Interviewer: What chemical problem does this site pose for a binder?

Designer: It mixes charged and greasy surfaces. The target, small ribosomal subunit protein bS16 from an Acidobacteriota bacterium, presents arginine and lysines beside exposed tyrosines and a helix carrying both leucine and polar side chains. All structures and binding effects here are computed, judged from how a predicted interface looks, and none is measured.

Interviewer: The target sequence is: MMLAISLMRMGAKKKPFYRVVVKEKRSKRDGKYLENVGTYNPMTNPAEVDLNHERVSYWISVGAQPTETVASLIKHNPAQTEEEKAEALEARAAKAEAEKTAKAEAKRAEADARKTEAEKAEVEKAEAARIEAEKAEAEKAETENAEETKAEETAPDEAKSEETESEASV

The starting nanobody, numbered sequentially along its chain, is: QVQLVESGGGLVQAGGSLRLSCAASRSLDDFWIMGWYRQAPGKQRELVADILGGGLALYADSVKGRFTIARDNAKNTAYLQMNSLKPEDTAVYYCNARLDDNPDYNLWGQGTQVTVSS

Predicted complex (target, then binder):
Amino acid sequence: MMLAISLMRMGAKKKPFYRVVVKEKRSKRDGKYLENVGTYNPMTNPAEVDLNHERVSYWISVGAQPTETVASLIKHNPAQTEEEKAEALEARAAKAEAEKTAKAEAKRAEADARKTEAEKAEVEKAEAARIEAEKAEAEKAETENAEETKAEETAPDEAKSEETESEASV
Amino acid sequence: QVQLVESGGGLVQAGGSLRLSCAASRSLDDFWIMGWYRQAPGKQRELVADILGGGLALYADSVKGRFTIARDNAKNTAYLQMNSLKPEDTAVYYCNARLDDNPDYNLWGQGTQVTVSS
């Protein structure tokens, strides 16, 4: 029995993806195979190639012949060692934790910016209120000077020469 | 019956570039694997590049980084851009289109000569 490892068509004409299958080399019937040993899914980004390297190695060891395409696919997608698998899982976990931390920091930074903006608005409101109060005090002092001038015209002379505006300044 | 017609071969100086084209006479669906093989005198035919349905490209080590395969499914055409050509790239280049799961669906072009002079 001559066995082959080949790509089997799956999906729609415009959305192709493949299974990597072990089948009898002379078989012409679609869907008949001994084992599914991997997939190629171009619909993901990046495209995903997933090989069951233990099963691929077994079938090759018992005489199954990969097509040139499958041989090239295996070469471009070598098996990872257990150490490499563990490192990849840790890297994925670290990346996910880093993303979680970065998202939390961004949310905190946004909250801090809102607080700072609110504090700035409070300071501007207080400054505007202080300016309005200073303007009102200056207008009040100017009115009091006008009334004091009238009172001096009807009162003794020694009261008329008060020209200092010291009450207006504050 | 679908035929594959290659073009773009010829003579080029080492370090030069060529672009091969392979046009299918009828529409091939996206499942067909298209590729290029070459055969130098006295040697067996060897894979140069494949492009799978979905656009995954696979290259022989001897051409990786220098050659680029692409396909235009609307034109039923595959292209092989060959840069930094070397005399050892001299061969007849064959276009291939196939369904990997059905050996009855394996098409070959007639070949185009590529000669790289030193």

How does D50S in CDR2 fare?

Designer: It ranks lower. The binder's Asp50 only grazes target Thr69, yet with serine the complex has no reliable predicted arrangement. So faint a contact doesn't explain the drop.

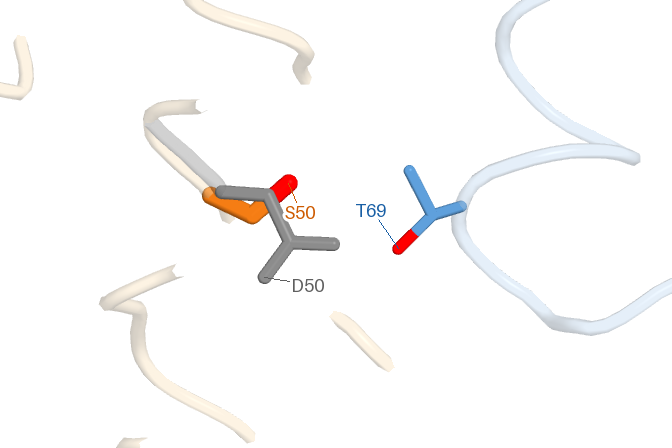
D50S beside target Thr69, with the old side chain gray, the new one orange and target residues blue. In every panel, a dashed line is a polar contact in that particular model; the text goes by what most predictions agree on, which may be fewer bonds.

Interviewer: What about D101G in CDR3?

Designer: Lower, with no dependable pose. The binder's Asp101 pairs its backbone with target Leu7, packs on Met8 and forms a salt bridge with Arg9, though it also lies near the target's like-charged Asp30. Glycine removes the charge and adds flexibility, which probably costs more than easing that repulsion gains.

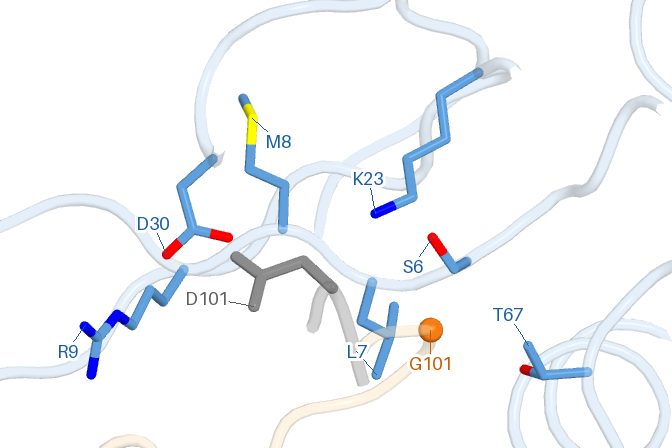
D101G with target Leu7, Met8, Arg9, Lys23 and Asp30.

Interviewer: And D29H in CDR1?

Designer: This mutant falls below the start. The binder's Asp29 hardly reaches target Lys13, and the histidine version can't be placed confidently. An acid may suit this basic loop even at a distance.

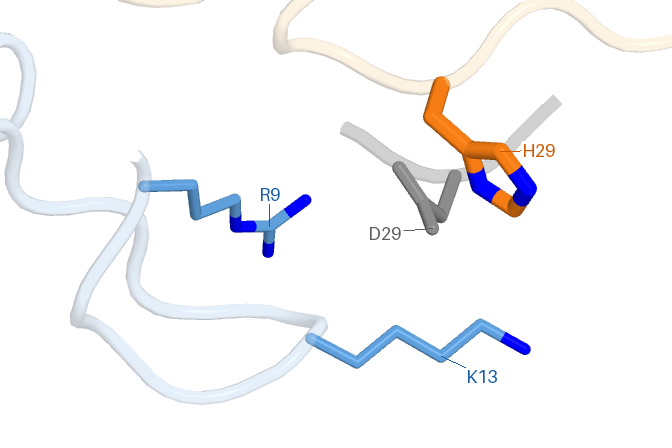
D29H near target Arg9 and Lys13.

Interviewer: What does G53W do in CDR2?

Designer: It lowers the ranking. The backbone of the binder's Gly53 hydrogen-bonds to target Tyr18 and Tyr40. Tryptophan gives no settled pose, plausibly because so close an approach leaves no room for its rings.

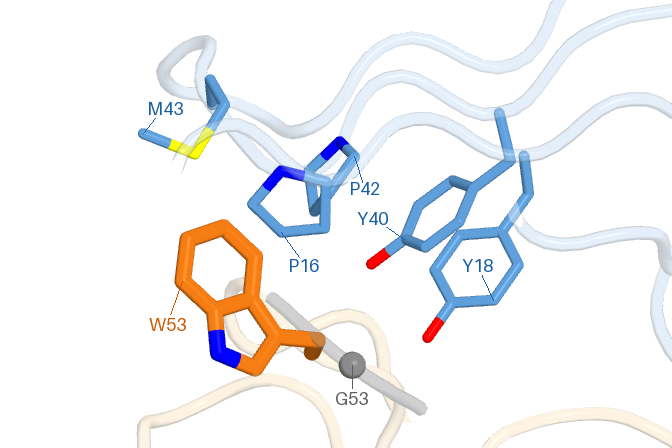
G53W among target Pro16, Tyr18, Tyr40 and Pro42.

Interviewer: Suppose L58F in CDR2 comes with P103D in CDR3.

Designer: The pair ranks far lower, and its placement is uncertain. The binder's Leu58 packs on Ser72 and Leu73 of the target helix, while its Pro103 just brushes target Lys25. A rigid ring might fit the helix poorly, but this mutant can't separate the swaps.

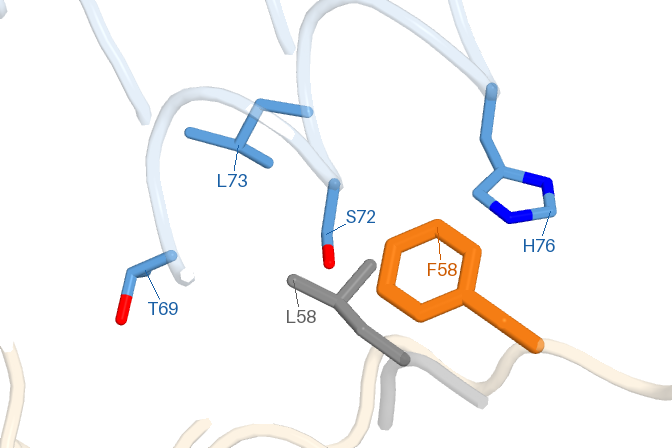
L58F against target Thr69, Ser72, Leu73 and His76.

Interviewer: How about D104G in CDR3?

Designer: It ranks below the start, which remains the working design. The binder's Asp104 forms a salt bridge with target Lys28. Glycine can't, and may also loosen the loop; no convincing pose emerges.

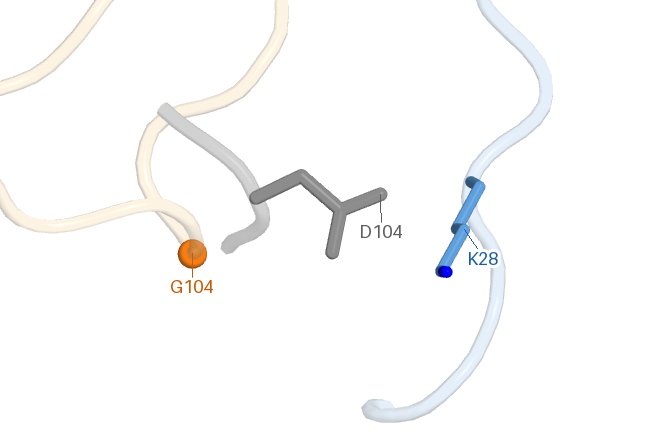
D104G near target Lys28, with the mutant laid onto the earlier design's pose.

Interviewer: What happens with F31N in CDR1?

Designer: It ranks higher and becomes the working design. The binder's Phe31 packs across target Arg9, Met10, Ala12, Lys13, Pro16 and Tyr18, whereas asparagine only skims Arg9 and Tyr18. Elsewhere, binder Asp30 gains a salt bridge with Arg9 and Asp100 packs on target Thr69, while Leu99 loses its packing on Arg9 and Asp101 its backbone pairing with Leu7 and packing on Met8. A small polar residue may suit this charged patch better, despite touching less of it.

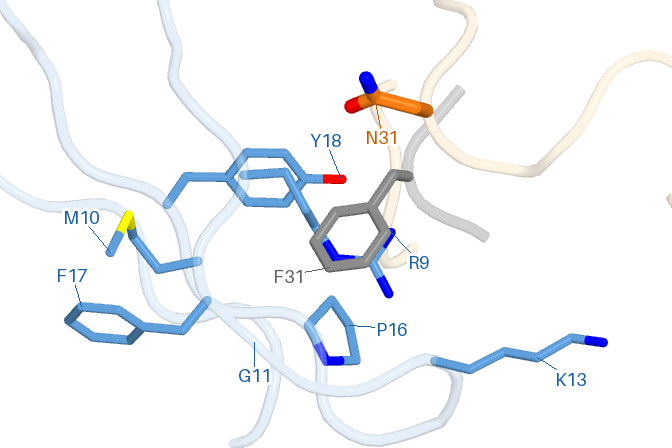
F31N with target Arg9, Met10, Lys13, Pro16 and Tyr18.

Interviewer: And P103D by itself, on that background?

Designer: The ranking rises, so the swap is carried forward. The binder's Pro103 lightly touches target Lys25 and Arg26, and aspartate makes no steady contact, but the pose shifts. Binder Asp29 now packs on target Lys13, and Asn31 and Ile33 engage Tyr18. The salt bridge from binder Asp30 goes, as does the packing of Ile33 and Leu52 on target Thr69. A freer loop or extra negative charge could be responsible. This also casts suspicion on L58F in the earlier pair, though the background differs.

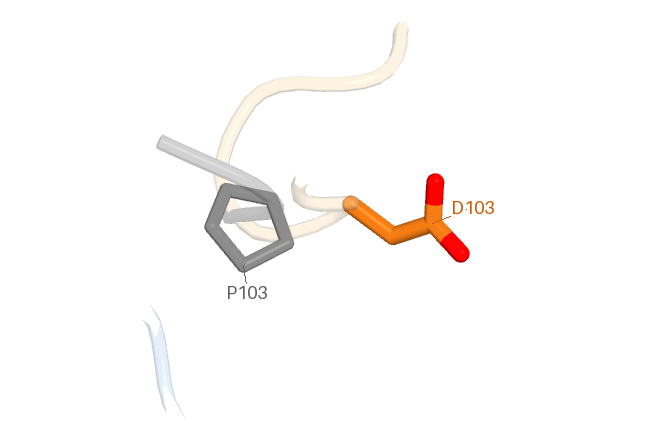
P103D, with the old binder laid onto the new pose and no target residue close enough to draw.

Interviewer: Where does G54S in CDR2 with D104E in CDR3 land?

Designer: Far below the working design, without a trustworthy pose. The binder's Gly54 grazes target Pro16, Tyr40 and Pro42, and its Asp104 now only just reaches target Arg29. The CDR2 turn may need glycine's flexibility, or the longer acid may fit badly.

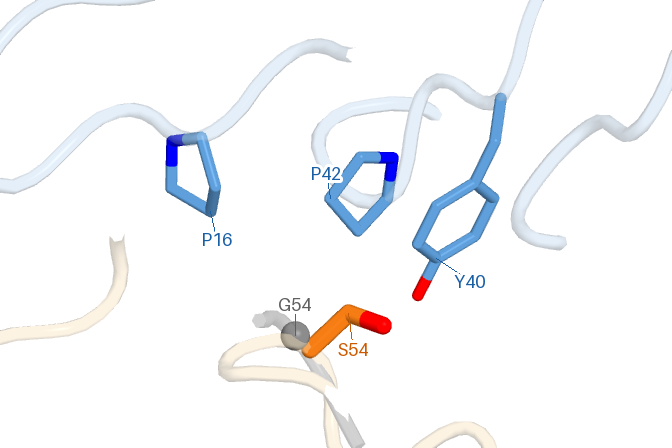
G54S near target Pro16, Tyr40 and Pro42, with the mutant laid onto the earlier design's pose.

Interviewer: What about L56I in CDR2 plus R98Y in CDR3?

Designer: That mutant ranks much lower. The binder's Leu56 packs on target Tyr40 and hydrogen-bonds to it through the backbone, and its Arg98 hydrogen-bonds to target Thr69. With no clear pose afterward, either isoleucine's branching near the backbone or the loss of arginine's flexible reach could be the cause.

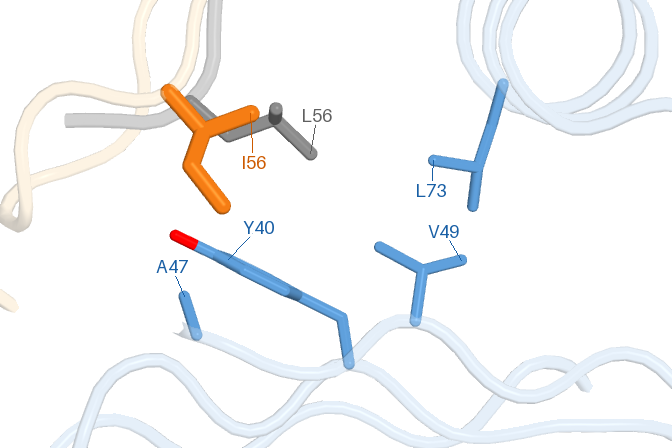
L56I with target Tyr40, Val49 and Leu73, the mutant laid onto the earlier design's pose.

Interviewer: And N31D in CDR1 together with N102Q in CDR3?

Designer: They rank higher, and both enter the working design. The binder's Asn31 packs on target Arg9 and Pro16 and hydrogen-bonds to Ala12, Lys13 and Tyr18. Aspartate instead forms a salt bridge with Arg9, packs on Lys13 and Lys14, and hydrogen-bonds to the Lys14 backbone. The binder's Asn102 packs only on target Arg29, while the longer glutamine also reaches Leu7 and Met8 and hydrogen-bonds to Ser6, Lys23 and the Leu7 backbone. Binder Asp50 gains packing on target Thr69, and Asp29 loses its packing on Lys13. Both swaps look chemically apt, so neither gets sole credit.

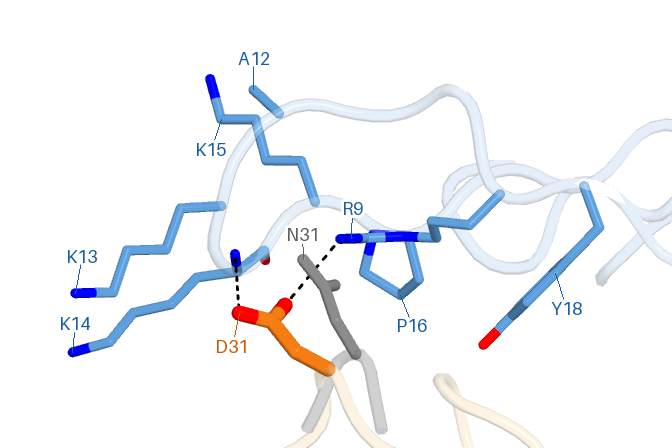
N31D among target Arg9, Lys13, Lys14, Pro16 and Tyr18.

Interviewer: How does D30P in CDR1 do with G54I in CDR2?

Designer: The ranking drops sharply, and the pose becomes doubtful. The binder's Asp30 brushes target Pro16, and its Gly54 still lies lightly against Pro16, Tyr40 and Pro42. Proline may distort CDR1, or isoleucine may crowd the turn. Both mutants replacing Gly54 rank far lower, but each carries a second swap.

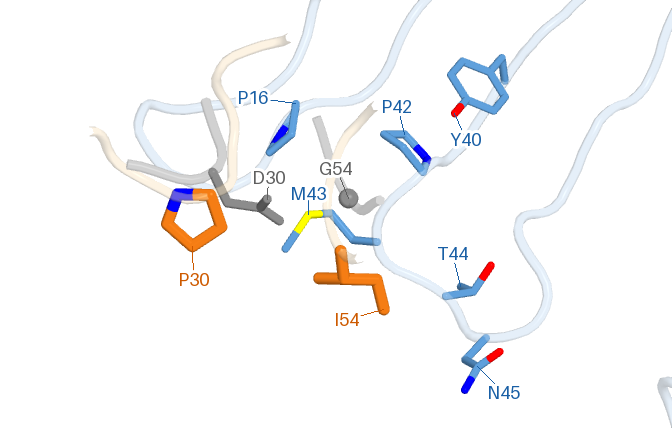
G54I and D30P near target Pro16, Tyr40, Pro42 and Met43.

Interviewer: Take L58W in CDR2 with D100F in CDR3.

Designer: Far lower, with no credible placement. The binder's Leu58 now packs on target Ser72, Leu73 and His76. Its Asp100 packs on target Met8 and Arg9, hydrogen-bonds to the Arg9 backbone and forms a salt bridge with Arg29. Phenylalanine can make neither polar link, and tryptophan may be too bulky for the helix; either could account for the fall.

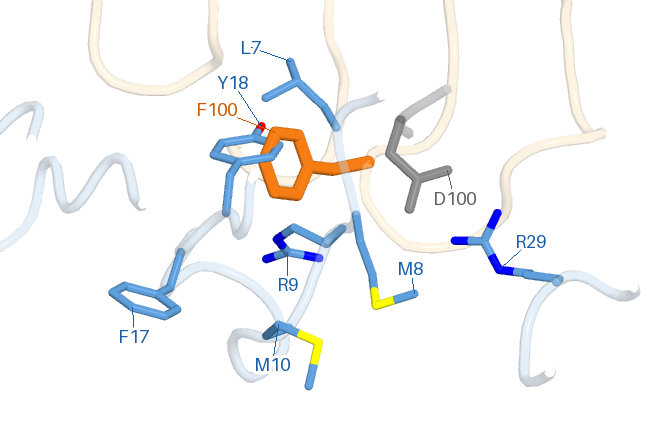
D100F with target Met8, Arg9 and Arg29, the mutant laid onto the earlier design's pose.

Interviewer: What does L58N do alone?

Designer: It ranks well below the working design, by a large margin. Asparagine is near leucine's size but polar, and the pose is left unresolved. That suggests the contact with target Ser72, Leu73 and His76 needs a hydrophobic side chain.

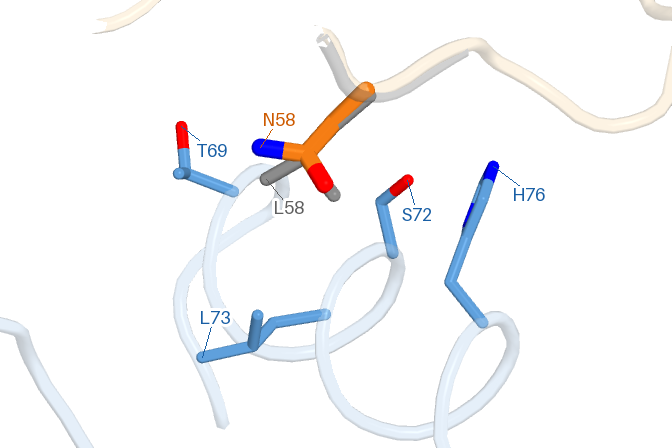
L58N beside target Ser72, Leu73 and His76.

Interviewer: And L58Y?

Designer: It too ranks far lower, with no firm pose to replace leucine's packing on the helix. Tyrosine offers ample nonpolar surface, so shape probably matters as well, which fits the phenylalanine and tryptophan mutants.

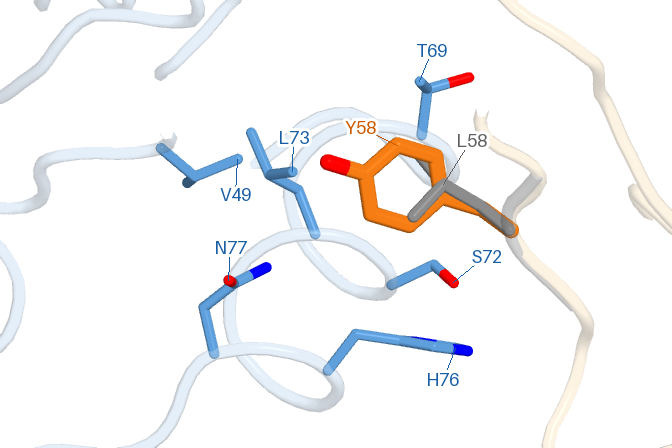
L58Y near target Val49, Ser72, Leu73 and His76.

Interviewer: Which design comes out best overall?

Designer: The one with F31D, reached through asparagine, plus N102Q and P103D. It ranks far higher than the start, and its predicted interface is moderately confident.

Its sequence is: QVQLVESGGGLVQAGGSLRLSCAASRSLDDDWIMGWYRQAPGKQRELVADILGGGLALYADSVKGRFTIARDNAKNTAYLQMNSLKPEDTAVYYCNARLDDQDDYNLWGQGTQVTVSS

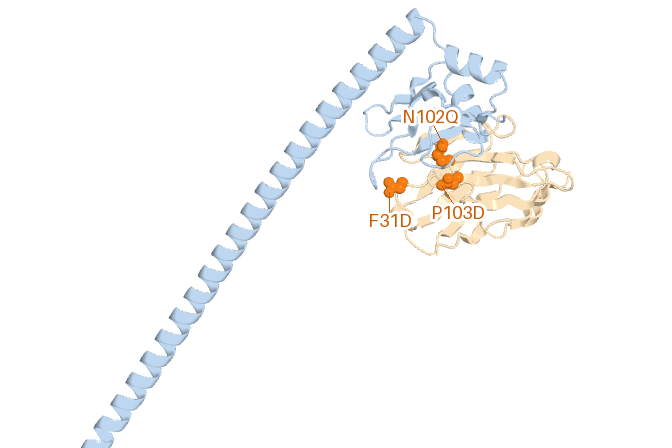
The final complex, with the target pale blue, the binder pale orange and side chains that differ from the start as orange spheres.

Interviewer: So what does this target want from a binder?

Designer: The predictions favor acids facing its basic residues: binder Asp31 at target Arg9, Asp100 and Asp103 at Arg29, and framework Asp61 at Lys75. Polar side chains suit the target's Ser6 to Arg9 strand, where binder Asp101 and Gln102 make hydrogen bonds, and its Thr69, which is held by binder Asp50 and Arg98.

On the greasier side, the modelled interface uses aliphatic residues: binder Ile33 on target Tyr18, Leu52 and Leu56 on Tyr40, and Leu58 on the helix. Glycine is favored at binder position 53 and, less certainly, at 54. The predictions argue against bulk in that turn, aromatic or polar replacements for Leu58, phenylalanine at binder position 31, and removing the acids at 29, 50, 101 or 104, even where their contacts look slight.